Mutating a minibinder against cytidine deaminase

Cytidine deaminase is an enzyme that converts cytidine to uridine. The site considered here was made largely of loops, bordered by short stretches of helix and strand.

Target sequence: MVATKLESAAIEASKYAYVPYSKFPVGAALLTSDGKLFTGCNIENASFGLTNCAERTAIFKAVSEGHKELSEIAIFGETQEPVSPCGACRQVMAEFFEPTAKVTLIAKDGRTTLTTVRDLLPYSFTDLS

The starting binder, an 89-residue protein with four helices: GLPLEQYRLYERTDAAYMDMMAVIAARDRMSRAEFKARLRAIRARYLGLARELRALYPRMGVPPERRALAMEPNRRQKFEAVFDYWMNQ

Structure prediction before any mutation:
């Protein structure tokens, strides 16, 4: 199966990861609603709490360039099973993506799991009433 | 209620993961026995929290057919890989 452009971008982004502590790179690639591509990789820090996830790196780059409506994201991890986002990243994704937005999770052997932002975070703060 | 319960569990699982990273970053300041003991304690806490979060999925309205690997909390796949790597160093 041939990887999509978005999946390939996520895999490529992981190659730039700074992961001296975990030893496990993660990459992310997203599309804005008008089709622009942004990528990110995880960037670890020795200080507690200063590590930044690949997903947030990509999202914050897009938002800092004025793109507040994001349509799709792919996430690659060098893991045996497709990698799921952490809770913080799920909440950030819920802020900028529609609940039905496609999320593609990619394992190191290229296998994928397709899901949505809503399925990753069934109750978000934006859904509280 | 369920939204706050979900939020607190995700926050606590994220914190457990970051505690593991902090212990790894500080490993030169403790014995190997201390290091491994701290990692084991963090993993036990993380797995307990992950179990609690998964128990919420039915009550969150997630139907059985959509309870896939993608719904595993807090990057469990990476958490376990990191733990295994450092336990074997």
């Amino acid at each position: 199966m041939v990887a999509t452009k978005l999946e390939s971008a996520a895999i490529e982004a992981s190659k730039y990861a700074y992961v001296p502590y975990s030893k496990f790179p993660v990459g992310a690639a997203l599309l804005t609603s008008d089709g622009k591509l942004f990528t990110g990789c995880n960037i670890e820090n020795a200080s507690f709490g200063l590590t930044n996830c690949a997903e947030r790196t990509a999202i914050f780059k897009a938002v800092s360039e004025g793109h507040k409506e994001l349509s799709e994201i792919a996430i690659f991890g060098e893991t045996q099973e497709p990698v799921s986002p952490c809770g913080a990243c799920r909440q950030v994704m819920a802020e900028f993506f529609e609940p039905t937005a496609k999320v593609t999770l990619i394992a190191k052997d290229g296998r994928t799991t397709l899901t949505t932002v809503r399925d990753l975070l069934p109750y978000s703060f934006t859904d509280l009433s | 209620g369920l939204p706050l319960e979900q939020y607190r569990l995700y926050e606590r699982t994220d914190a457990a993961y970051m505690d593991m990273m902090a212990v790894i970053a500080a490993r030169d300041r403790m014995s190997r026995a201390e290091f491994k003991a701290r990692l084991r304690a963090i993993r036990a806490r993380y797995l307990g929290l992950a179990r609690e979060l998964r128990a919420l999925y039915p009550r969150m309205g997630v139907p059985p057919e959509r309870r896939a690997l993608a719904m595993e909390p807090n990057r469990r796949q990476k958490f376990e890989a990191v733990f295994d790597y450092w336990m074997n160093q």

Nothing here was made or assayed, so all structures and outcomes are computed predictions. Each variant was compared with the baseline, the best design up to that point. Mutations always refer to the binder.

The first variant combined M18E and K78Y, and its predicted affinity was higher. In helix 4, Tyr78 gave up lysine's salt bridge to target Glu44, kept the contacts with Phe24 and Val26, and added hydrogen bonds to Ser22 and Asn42. A ring with a polar tip plausibly suited this mixed surface. Glu18, in helix 1, lay against target Phe48 as methionine had. Both mutations entered the baseline.

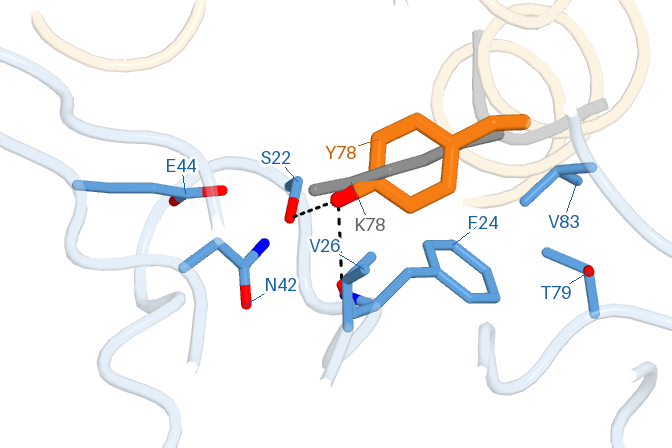
K78Y near target Ser22, Phe24, Val26, Asn42 and Glu44, with the old side chain gray, the new one orange and target residues blue. These views use one predicted model apiece and draw its polar contacts as dashes; the text follows the consensus of the predictions, so the two can differ.

With T13A, M21L and Q77N, the design ranked higher. Leu21, in helix 1, stayed against target Tyr21 and Ser22 while exchanging Phe48 for Glu44 and Thr51. Asn77, in a loop, added a hydrogen bond to the backbone of target Pro82, and position 13 had no lasting contact. Either the branched leucine or the shorter amide may have fitted better, and all three mutations were kept.

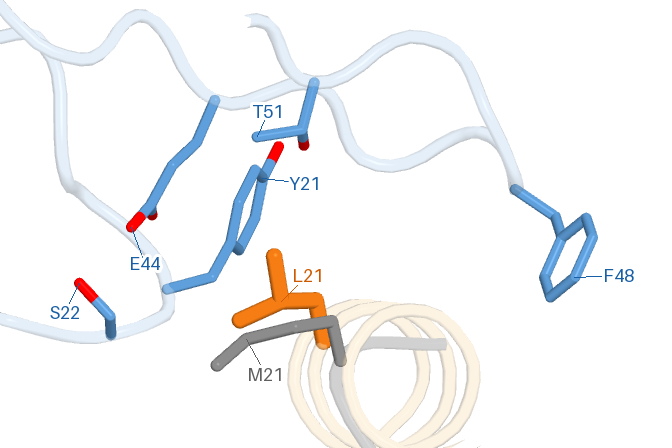
M21L with target Tyr21, Ser22, Glu44, Phe48 and Thr51.

Q6V, L21R and A81F made predicted binding much weaker. The complex could not be modelled reliably, so the new contacts were unknown. Valine could not reproduce Gln6's hydrogen bond to the target Tyr123 backbone, arginine put a charge where leucine had nestled, and phenylalanine may have crowded target Phe24.

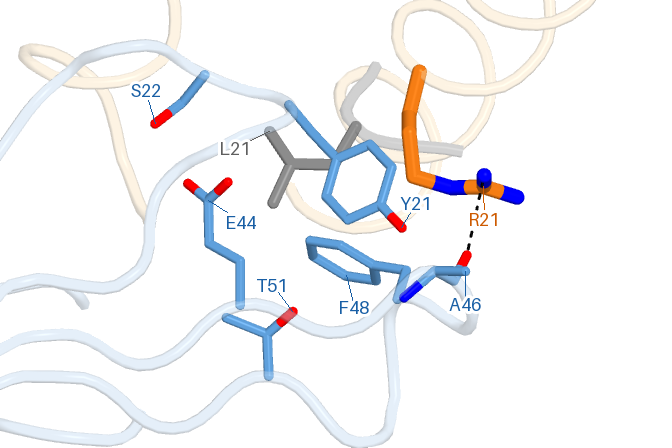
L21R with target Tyr21, Ser22, Glu44 and Phe48.

Q6I, Y10D, A22I and E72A left the ranking about level, and the baseline stood. In helix 1, Ile6 lost the bond to target Tyr123, while Asp10 retained only Gly87, giving up tyrosine's contacts with Arg90, Leu120 and Leu121. Ile22 reached target Phe48, perhaps compensating. Ala72 preserved a backbone hydrogen bond to target Arg90, which needed no particular side chain.

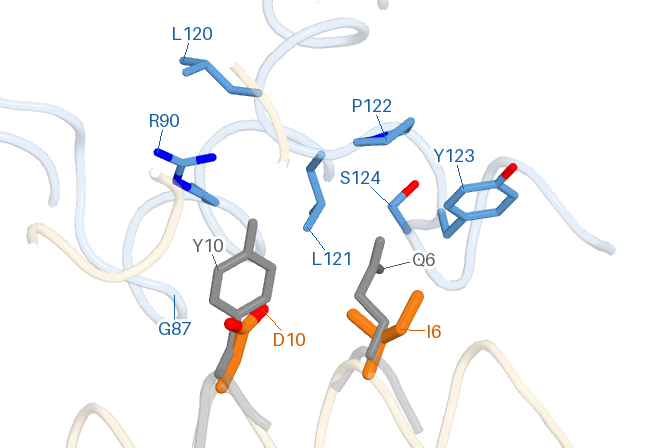
Y10D and Q6I with target Gly87, Arg90, Leu121 and Tyr123.

A variant carrying Y10D, E18Q, A70T and V82E ranked far lower and yielded no trustworthy model. Y10D had just been tolerated in other company, so it could not simply be blamed. Val82 had rested against target Ser22 and Phe24, where a carboxylate might be costly to bury. Glu18 had met target Phe48 and Gly49, and Ala70 had met Pro122.

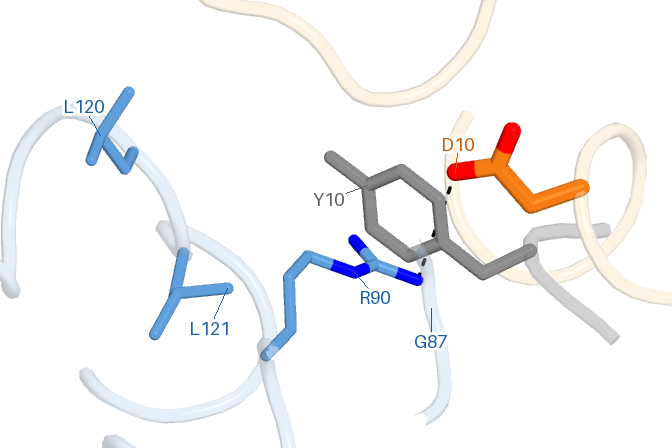
Y10D with target Gly87, Arg90, Leu120 and Leu121.

Predicted affinity was lower with D14L, E18G, D19N and R75K. Leu14 traded hydrogen bonds to the backbone of target Gly87 and Ala88 for contact with Phe48 and Cys86, while positions 18 and 19 largely let go of Phe48. Lys75 kept the salt bridge to target Glu55 but touched Cys86 instead of Val26, Val83 and Pro85. Leaving backbone groups without partners may have contributed.

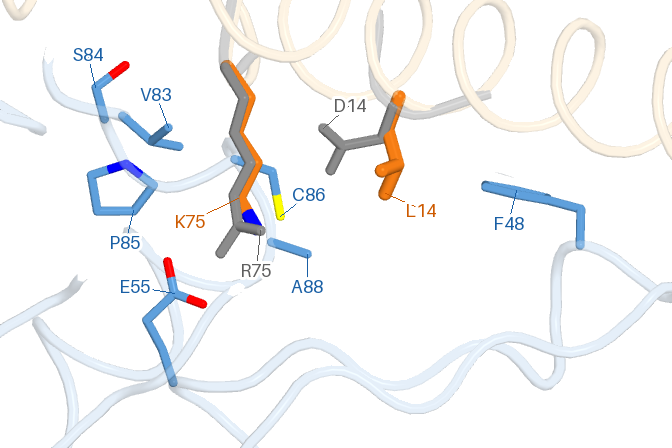
R75K and D14L with target Phe48, Glu55, Cys86 and Ala88.

A55E, P58R, P73L and N74Y gave stronger predicted binding, and the binder shifted on the target. In helix 3, Pro73 had only grazed target Gly87. Leu73 settled against Ser84, Asp119 and Leu120, with its backbone hydrogen-bonded to Ser84 and Arg90. Leucine offers both nonpolar bulk and the backbone NH that proline lacks, making it a plausible contributor. Tyr74 lost asparagine's contact with target Cys86, and positions 55 and 58 stayed clear of the target. All four were carried forward.

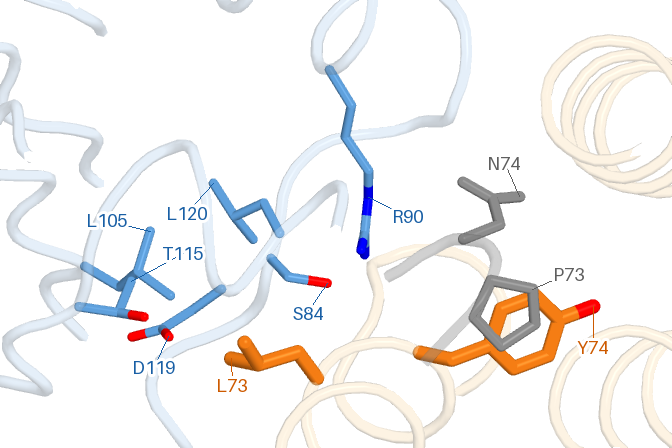
P73L and N74Y with target Ser84, Arg90, Asp119 and Leu120, the old binder laid onto the new pose.

The combination of D28E, E72G and R76V ranked lower. In the loop before helix 4, Arg76 had hydrogen-bonded to target Thr113 and the Pro82 backbone. Valine touched Val83 and kept the main-chain bonds to Ser84 but lost those longer links, and neighbouring binder Asn77 lost its bonds too. Positions 28 and 72 made no persistent contact, so the loop was the likelier cause.

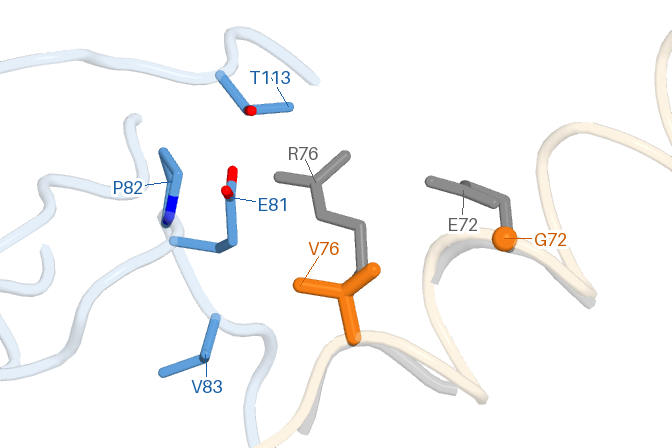
R76V and E72G with target Glu81, Pro82, Val83 and Thr113.

Pairing D28E with M71S weakened predicted binding. Neither position engaged the target before or after. Binder Gln6, Val62 and Ala70 lost hold of target Pro122 while contacts formed with Tyr123 and Leu128, suggesting an indirect effect.

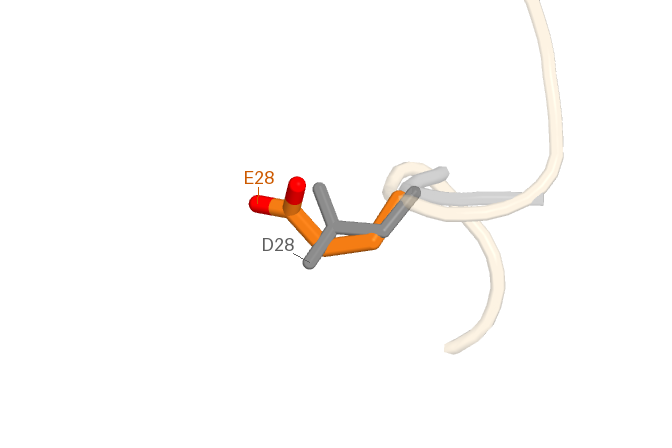
D28E, with no target residue close enough to draw.

For E18H with Y57F, predicted affinity was lower. His18 added a hydrogen bond to the target Phe48 backbone and contact with Gly49, and Phe57, in helix 2, stayed against Pro122. However, binder Tyr10 lost its bond to target Arg90, so a local gain may have been paid for elsewhere.

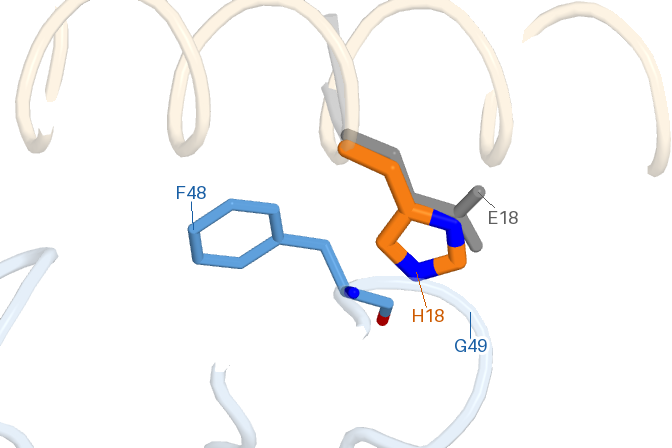
E18H with target Phe48 and Gly49.

Y7L, Y10D, L73Y and Y85N ranked far lower. Tyr73 reached further, to target Leu105, Thr113 and Thr115, but lost the backbone bond to Arg90. Leu7 drew back from target Gln91, Asp10 bonded to Gln91 but left Arg90 and Leu121, and Asn85 abandoned Lys23 and Phe24. Removing three aromatic rings probably cost more than the new one supplied.

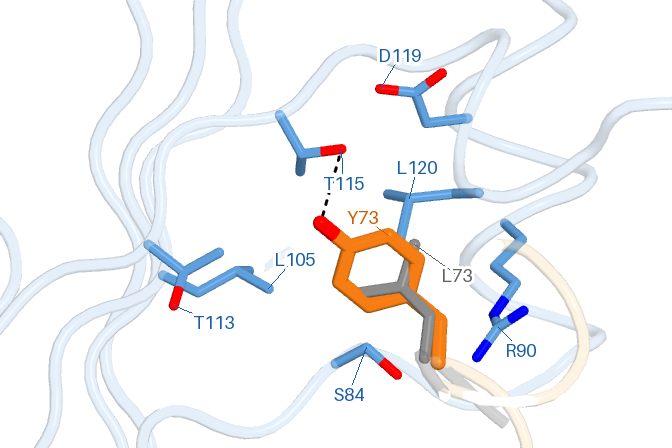
L73Y with target Ser84, Arg90, Leu105, Thr113 and Thr115.

Predicted binding was weaker with E5A, E72G and N88R. None of these positions held a contact, and only binder Gln6's bond to target Pro122 disappeared. Glycine may have loosened helix 3, but the contacts did not explain the result.

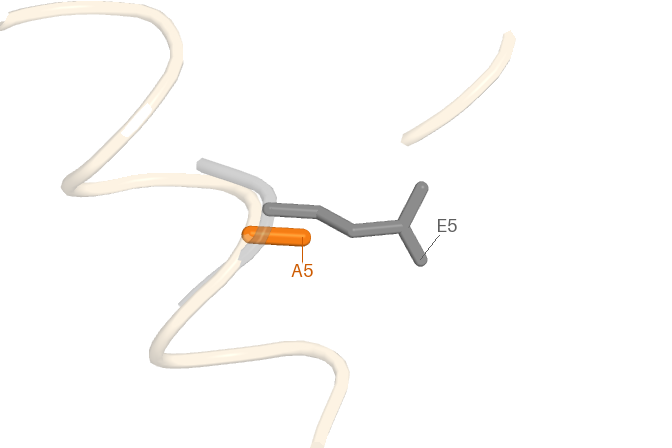
E5A, with no target residue near enough to show.

E18H, L21M, R76K and Y78H together ranked lower. His18 again bonded to the target Phe48 backbone, and Met21 matched leucine's contacts. Lys76, though still positive, lost the bonds to target Pro82 and Thr113, hinting that arginine's forked tip mattered. The smaller His78 touched target Phe24, leaving the patch of Val26, Gly77, Thr79 and Val83 that tyrosine had occupied since the shift.

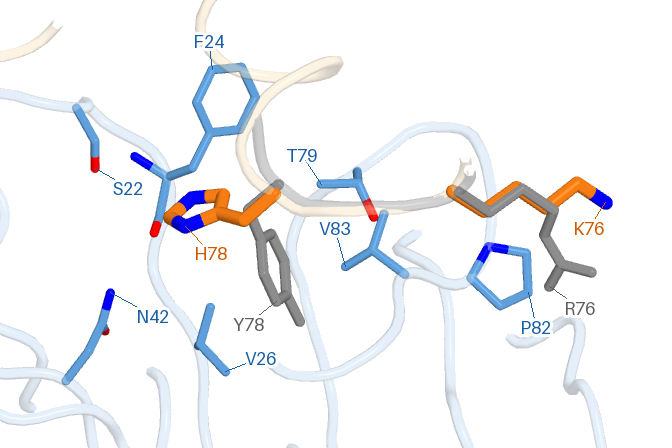
Y78H and R76K with target Phe24, Val26, Thr79, Pro82 and Val83.

With L21D, I24Y, A25S and Y78D, predicted affinity was much lower. Asp21 kept only target Phe48, Ser25 moved from target Tyr21 to Phe48, and Tyr24 remained peripheral. Asp78 scarcely reached its patch, and binder Asn77 lost its hydrogen bonds. Short, charged side chains seemed poor substitutes for hydrophobic ones here.

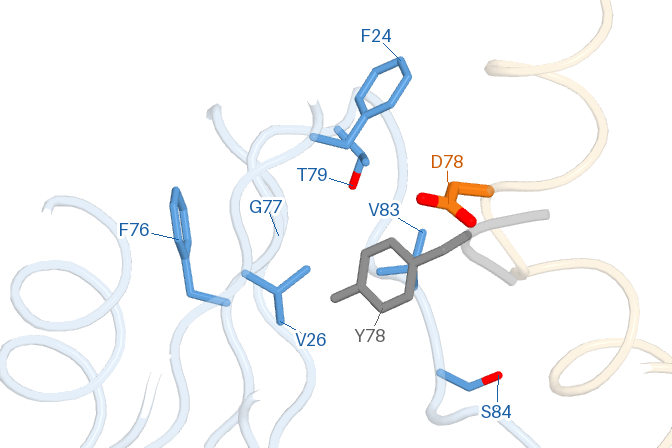
Y78D with target Phe24, Val26, Thr79 and Val83.

L21M, L69K, L73P and A81P weakened predicted binding sharply. Lys69 gained a salt bridge to target Asp119, Met21 added Glu44, and Pro81 added Thr79. However, Pro73 lost the backbone bonds to target Ser84 and Arg90 and the contacts with Asp119 and Leu120, while binder Tyr10 left Arg90. Both prolines may also have strained their helices.

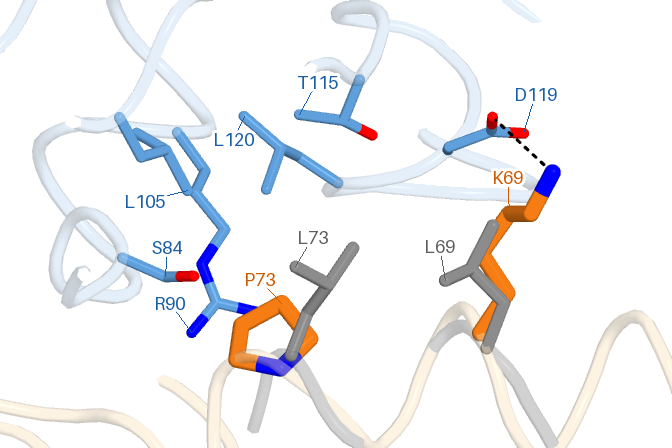
L73P and L69K with target Ser84, Arg90, Asp119 and Leu120.

The variant with E18Q, L21F and Y78F ranked lower. Gln18 stayed against target Phe48, while Phe21 exchanged it for Glu44. Phe78 kept target Val26 but moved from Gly77, Thr79 and Val83 toward Ser22 and Phe24, and binder Asn77's bonds again vanished. Tyrosine's hydroxyl may have helped position the ring.

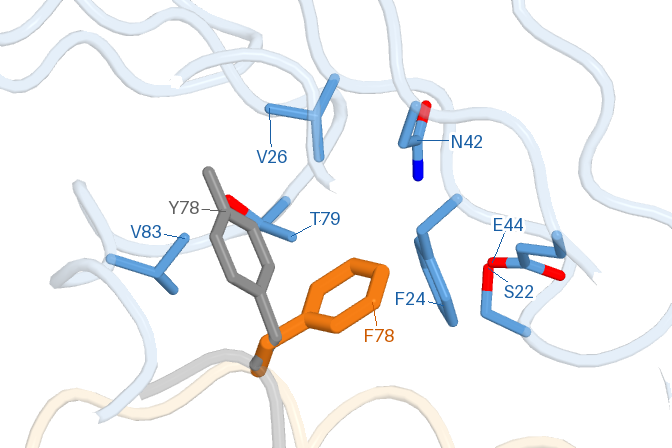
Y78F with target Ser22, Phe24, Val26, Thr79 and Val83.

The best design carried T13A, M18E, M21L, A55E, P58R, P73L, N74Y, Q77N and K78Y. It ranked far higher than the start, with a confidently predicted interface.

Final sequence: GLPLEQYRLYERADAAYEDMLAVIAARDRMSRAEFKARLRAIRARYLGLARELRELYRRMGVPPERRALAMELYRRNYFEAVFDYWMNQ

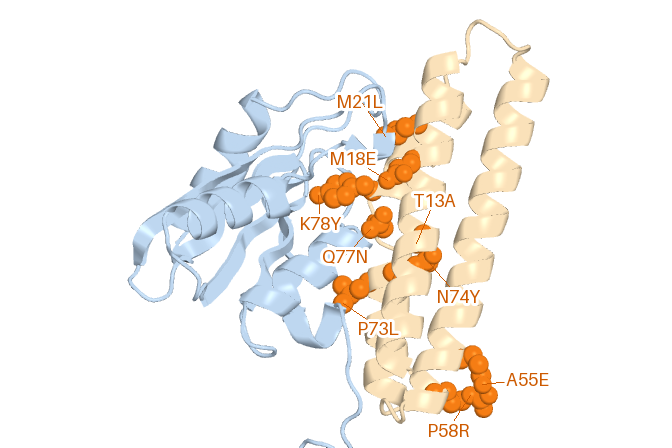
The final complex, with the target pale blue, the binder pale orange and side chains that differ from the start as orange spheres.

Mutations always came in groups, so preferences at single positions remained inferences. The predictions favored leucine at binder position 21 against target Tyr21, Ser22 and Phe48, leucine at 73 against Ser84 and Leu120, and tyrosine at 78 against Val26 and Val83. Ala81, Val82 and Tyr85 of the binder covered target Phe24. Among polar groups, the predictions favored binder Asp14 bonding to the backbone of target Gly87 and Ala88, and binder Arg76 and Asn77 bonding along the target loop from Pro82 to Pro85. Binder Tyr10 supported target Arg90, although one variant did without it. The predictions went against designs with charges at 21, 78 or 82, prolines at 73 and 81, shorter side chains at 76, or glycine at 72, and an added hydrogen bond or salt bridge was not enough when established contacts were lost.